Minibinder variants against a bacterial ABC transporter ATPase

The binder covers a surface of helices and loops on the ATPase component of a bacterial ABC-type cobalamin/Fe3+-siderophore transport system. The site mixes aromatic and aliphatic side chains with charged and polar ones.

Target sequence: MILEARGVCAGYRDVGIVHDVSFELESGEVLCLLGPNGVGKTTLFKSLLGFIPFSAGGLYVDGRAVDHRRRKETALLIGYVPQVHEPPFPFVVIDVVVMGSIARTDAFAGPGRDAFDEADELLELLGIAYLRNRVYTEISGGERQMVLIARALMQNPSFLMMDEPTSSLDFGNQMRVLAQICALAHRGVGIIMTSHFPDHAFLCCDKAAVMSRTSPFRVADVGDIVCEETLEEAYGIPVKVASLDVPEHPDGTVTTCVPLLKTKAHPCPCGEEGLFGVDGRVR

The starting design is a helical minibinder of 93 residues: MSEEDRELLEFLRQAVRDMFAAYEQEPMRVFDAADEYAARIEDPDLRAIVKEALGIVAEQIPQVSGIASEEEQDRGGEGVFPLARRSYRLYRQ

In silico complex, binder last:
């Protein structure tokens, strides 16, 4: 199954924020939308989810236009995972997950399985069954993120859209969430996620877009587009992208993005280059 | 089923129908419609439960708007009802 955006333009009222966005995403692929706040990542997500109408272009599944006026047999099922929030009521985790079933777009399925049985299976799949009877507002942010992923999976989606799924998490919990995203992709779920951190693309993504105010939107393989020039353009700071030999790692190498900030040892309001030079290359 | 339960069920059916109507007029208003209906509930615990459940329905409306029959729209509210009742009972234990 291939989800495709073709020349999508969208924005709020008279202000175009999303300009000529095109991409393809296959089942089992992970696409990362990188870039700073305010470049249109959330607006793109809302447009693709149907909350902001397109002013141009369209969305397609296997070459067929996604149109809400078509019959359900052509409808695309996209699960949405919002940014973690704390609800005002202390829900039990299993009830949070089961809530994902109340707006199931496949409502034409025959008499279904018990929603609680399905929710229990999803908790097991994500390795969080121990949370079943815990109060959602009393578990960690990383655990809450996994519960929201389980809730979205109750929709039985072909694709997931995740809005900053690692936001407000510590390093360890960010890595646990990314590992689960990779696992879902291996099971055939196509994933689009937003992130502020280029390293997330290196860790779990096949494709990326590095969104900026000045460059046309494009998607490419992570290794081709998550580079020093693109990152500096998008974030306004110089960075070094380095691949290090790590023989004990399954891939033999590790790629990372290093911001090039002045240290305390080299305070330089005058633009002093220091030992690393202006090119920022790690030798 | 009690008269209170019938009133809540019909309230939830009407909420979801109005959310579909709001989406057709201005898509982002679907969440405002959900919040406006939840705000009519006096009990703060039930209000919070219904707000969360209607928010989830709102997230899916774009994918079914223009396709879902009136009966299918009613199923959205009917799906919220048993979850609201179960959660409300558990909290009050």

All structures and statements about binding here come from computation, with no experimental measurements behind them. Each step makes one edit to the baseline, the best design up to that point, and is compared with it.

The first step, S65A in a binder loop, scores level with the baseline. Ser65 has no consistent partner on the target, and alanine only grazes target His68. The hydroxyl appears to matter little, and the baseline keeps serine.

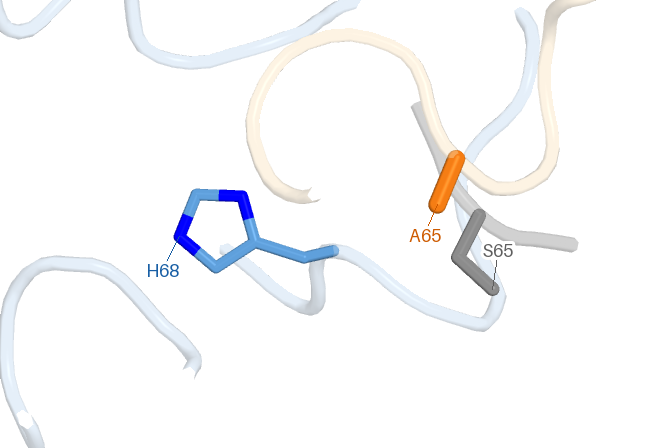
S65A beside target His68, with the old side chain in gray, the new one in orange and target residues in blue. Each close-up shows one of several predicted models, with close polar atoms joined by dashes; the text follows the consensus of the predictions, so the two can differ.

With I49E, in binder helix 3, computed binding goes down sharply. Ile49 rests against target Phe89 and Phe91, whereas the glutamate variant cannot be placed reliably on the target. A likely cause is the cost of taking a carboxylate out of water and setting it against nonpolar rings. Isoleucine stays.

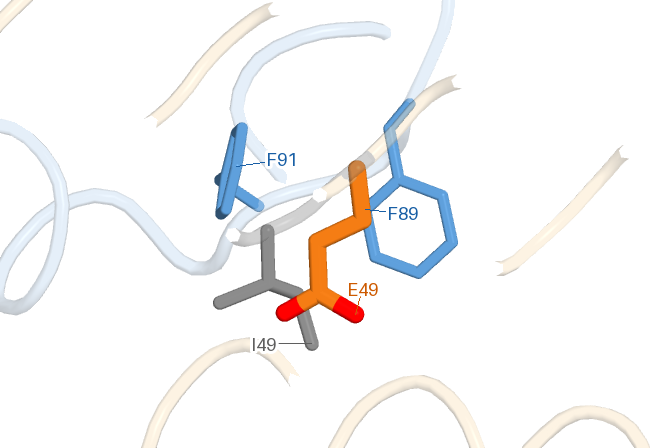
I49E with target Phe89 and Phe91.

P27L, in binder helix 2, is predicted to be very harmful and is dropped. Pro27 lies against target Phe51, but with leucine the binding arrangement becomes uncertain. Leucine changes both the side chain's shape and the backbone's freedom, and there are no dependable new contacts to show whether either is responsible.

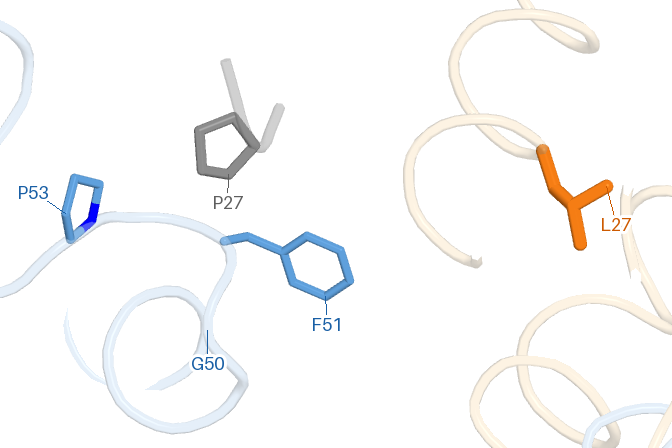
P27L overlaid on the baseline pose, with target Gly50, Phe51 and Pro53.

G76M, in binder helix 4, makes the modelled interaction much stronger. Glycine hardly reaches target Ile102, while methionine settles against both Ile102 and Ala103, probably filling a gap over this nonpolar patch. Contacts also shift elsewhere: binder Pro27 reaches target Pro53, and the salt bridge to target Arg151 passes from binder Glu52 to Glu59. This variant becomes the baseline.

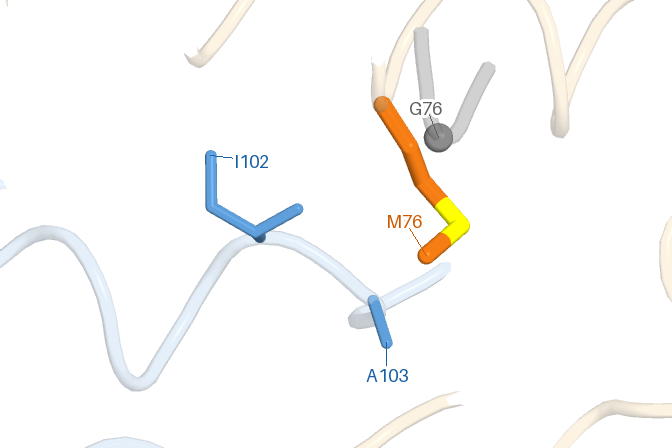
G76M with target Ile102 and Ala103.

D45E, in helix 3, leaves computed binding about where it was. Both acids lean on target Phe89, so the extra methylene seems to offer little. Binder Glu72 and Arg75 pick up contacts with target Phe108, with no net benefit, and Asp45 is retained.

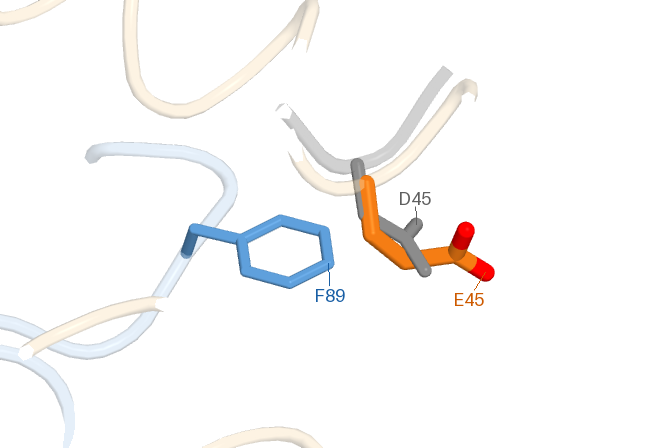
D45E with target Phe89.

I49T scores below the baseline and is set aside. Threonine still touches target Phe89 and Phe91, and it branches close to the backbone as isoleucine does. However, it is smaller and carries a hydroxyl, so it presumably gives the rings a poorer nonpolar surface. Keeping the same neighbours does not guarantee an equally good fit.

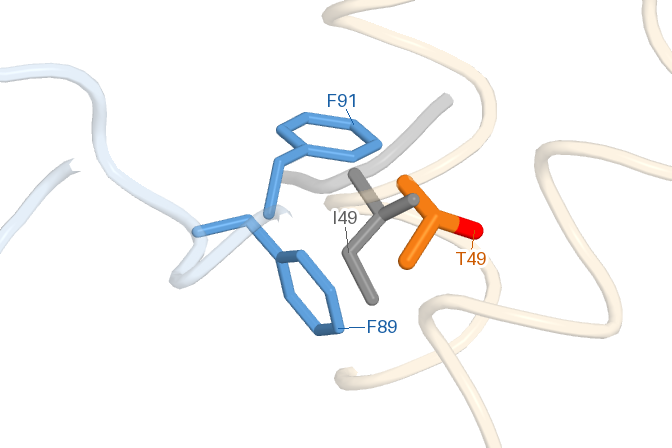
I49T with target Phe89 and Phe91.

After E26L, in the loop before binder helix 2, the modelled interaction gets weaker. Neither glutamate nor leucine holds a lasting contact with the target. Other contacts come and go, including a lost one between binder Pro62 and target Gly50, but they offer no clear explanation. Glu26 stays.

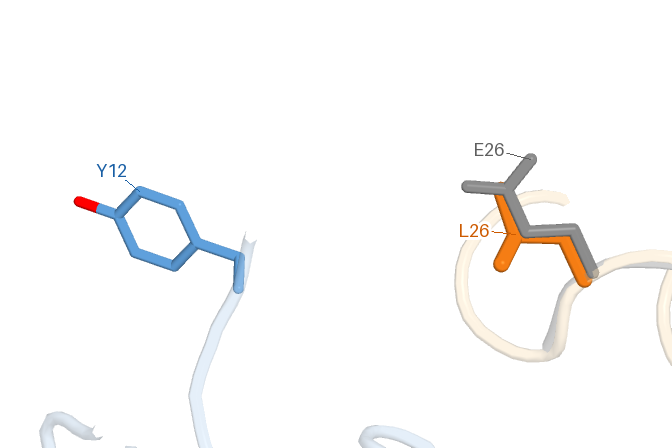
E26L with target Tyr12.

I49R is predicted to be harmful. Arginine's long side chain still lies against target Phe89 and Phe91, but it brings a charge to the patch, and binder Glu52 loses its hydrogen bond to target His85. Since acidic, basic and small polar replacements all fall short, the position appears to favor a hydrophobic side chain. The baseline keeps Ile49.

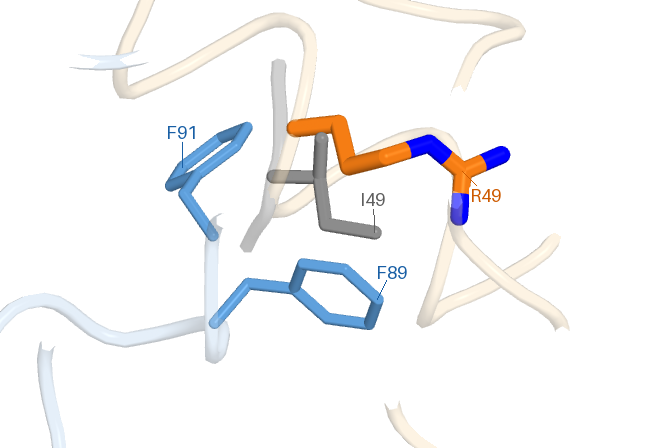
I49R with target Phe89 and Phe91.

E72T, in helix 4, is predicted to be harmless. Threonine sits against target Thr105 just as glutamate does, which suggests that this contact needs neither length nor negative charge. With nothing gained, the edit is not carried forward.

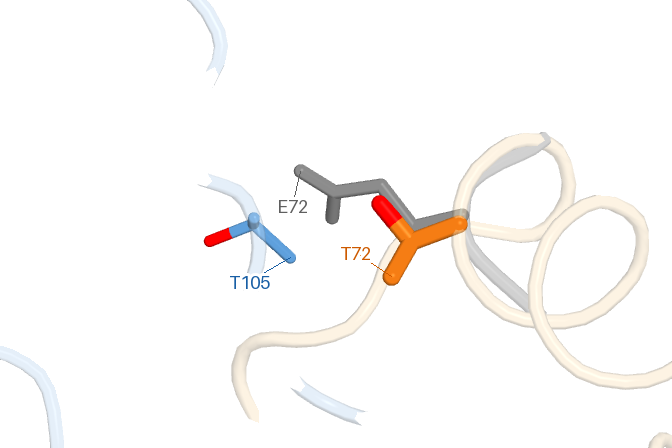
E72T with target Thr105.

M76I scores about the same as the baseline. Isoleucine covers target Ile102 and Ala103, the same pair that methionine covers. Read alongside glycine, this suggests that nonpolar bulk matters here more than exact shape. Met76 remains.

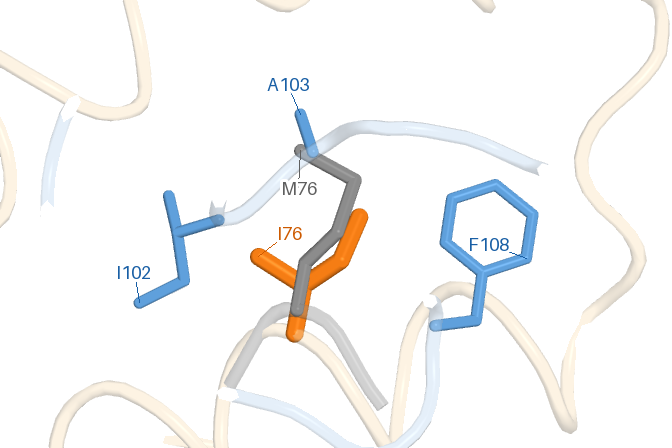
M76I with target Ile102, Ala103 and Phe108.

Computed binding holds steady with I67R, in the loop between binder helices 3 and 4. Isoleucine lies along target Arg70 and Lys72, while arginine meets target Arg71 instead. This basic loop accepts another positive charge nearby, perhaps because the charged tips can stay in water. Ile67 is kept.

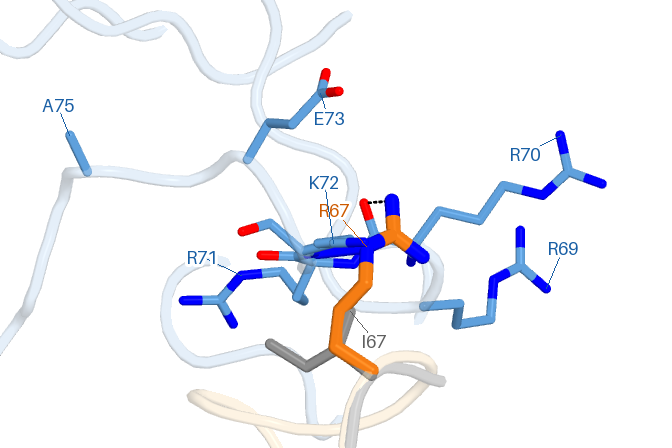
I67R with target Arg69, Arg70, Arg71 and Lys72.

P27M brings computed binding down and is not adopted. Methionine keeps proline's contacts with target Phe51 and Pro53 and adds target Ile52, so the local contacts do not explain the decline. Touching more of the target does not by itself improve a design.

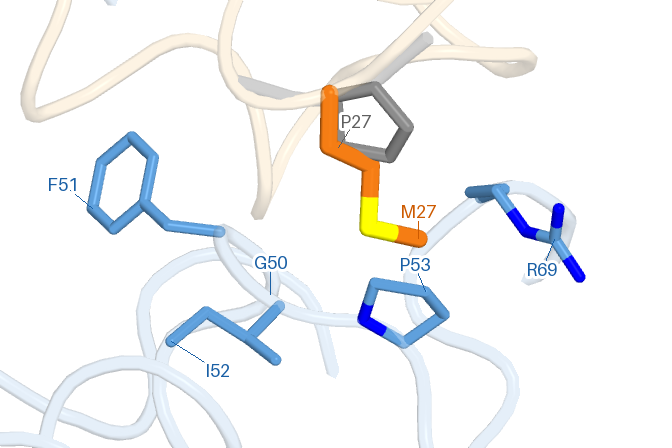
P27M with target Gly50, Phe51, Ile52 and Pro53.

M28F, one position along helix 2, leaves the modelled interaction essentially unchanged. Methionine nestles against target Phe51 and Ile52, while the phenylalanine variant makes a hydrogen bond from its backbone to that of Phe51. One kind of contact may offset the other. The baseline retains Met28.

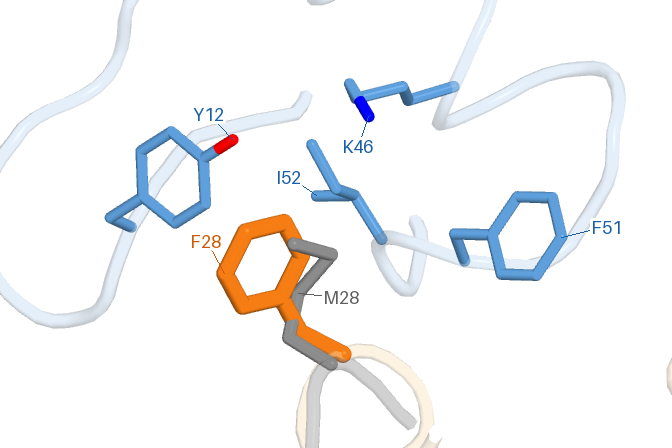
M28F with target Tyr12, Lys46, Phe51 and Ile52.

P82E, in helix 4, is predicted to be helpful. Neither residue has a stable contact with the target, so the effect is probably indirect. Proline lacks the amide hydrogen needed for regular helical bonding, and glutamate may let this helix sit better. Elsewhere, binder Glu52 takes back the salt bridge to target Arg151 from binder Glu59 and meets target Met99, while binder Val57 touches target Ile102. The edit joins G76M in the baseline.

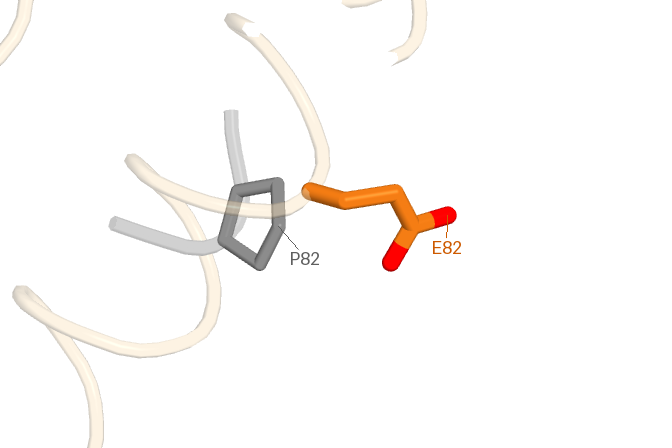
P82E, with no target residue near enough to be drawn.

E52T, in helix 3, scores on a par with this baseline. Threonine gives up glutamate's hydrogen bond to target His85 and its salt bridge to target Arg151, but stays against target Phe91 and Met99. The polar bonds may be worth little once the cost of shedding water is paid, or a new salt bridge from binder Glu24 to target Arg69 may compensate. Glu52 stays.

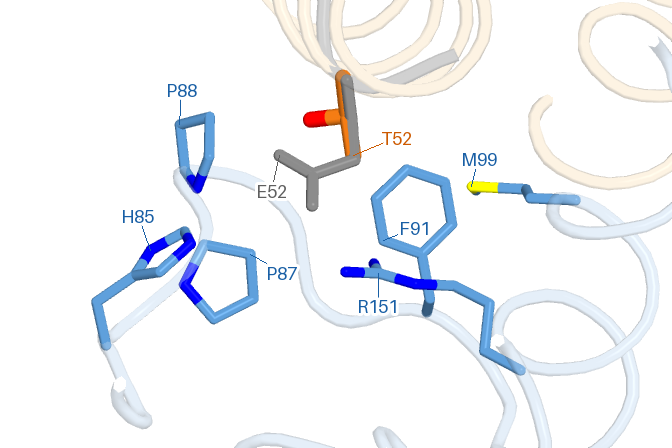
E52T with target His85, Phe91, Met99 and Arg151.

P27Y is predicted to be harmless. In this baseline proline touches only target Phe51, while tyrosine spreads across target Gly50, Phe51, Ile52 and Pro53. Proline is therefore not essential here. A ring may suit this loop better than leucine or methionine does, although those edits are made on earlier baselines, which limits the comparison. Pro27 is retained.

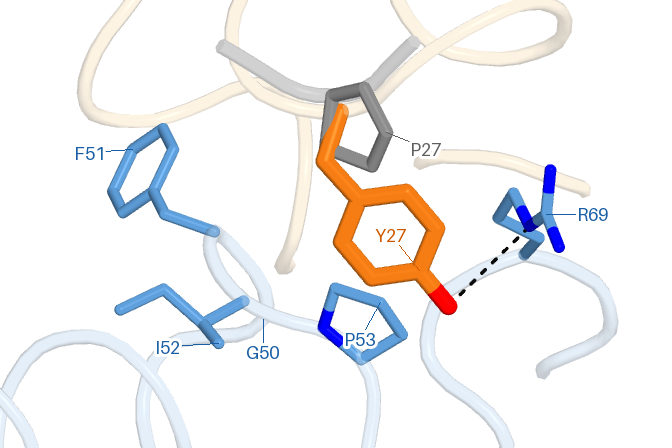
P27Y with target Gly50, Phe51, Ile52 and Pro53.

The best design in the series carries G76M and P82E. It scores far above the start, and its interface is predicted with confidence.

Final sequence: MSEEDRELLEFLRQAVRDMFAAYEQEPMRVFDAADEYAARIEDPDLRAIVKEALGIVAEQIPQVSGIASEEEQDRMGEGVFELARRSYRLYRQ

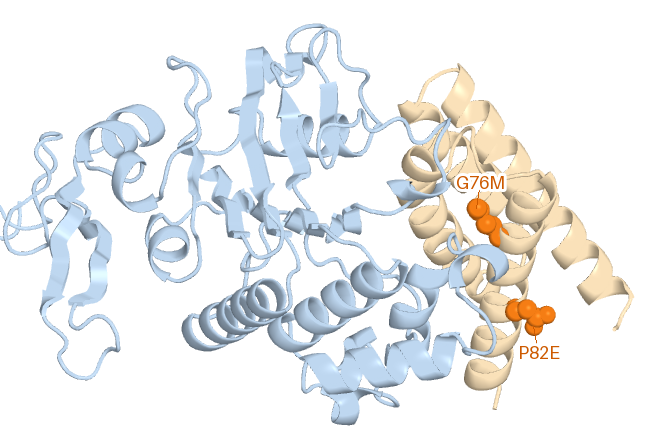
The final complex, with the target in pale blue, the binder in pale orange and the side chains of binder Met76 and Glu82 as orange spheres.

The predictions favor a binder that covers three nonpolar patches on this target. Target Ile102 and Ala103 call for hydrophobic bulk at binder position 76, where methionine and isoleucine serve about equally. Target Phe89 and Phe91 are best matched by isoleucine at binder position 49, among the residues tried. Target Phe51 is met by binder Pro27, Met28, Val30 and Phe31, with tyrosine tolerated at 27 and phenylalanine at 28. Away from the contact surface, glutamate is favored over proline at binder position 82, possibly because it supports the helix.

Polar contacts surround these patches in the model, including binder Gln63 with the target backbone from Leu76 to Ile78 and binder Arg86 with target Asp95, though no edit tests those two. Binder positions 45, 52, 65, 67 and 72 each accept the one alternative tried. The binder choices to avoid, by these predictions, are charged or polar side chains at 49, leucine or methionine at 27, leucine at 26, glycine at 76 and proline at 82.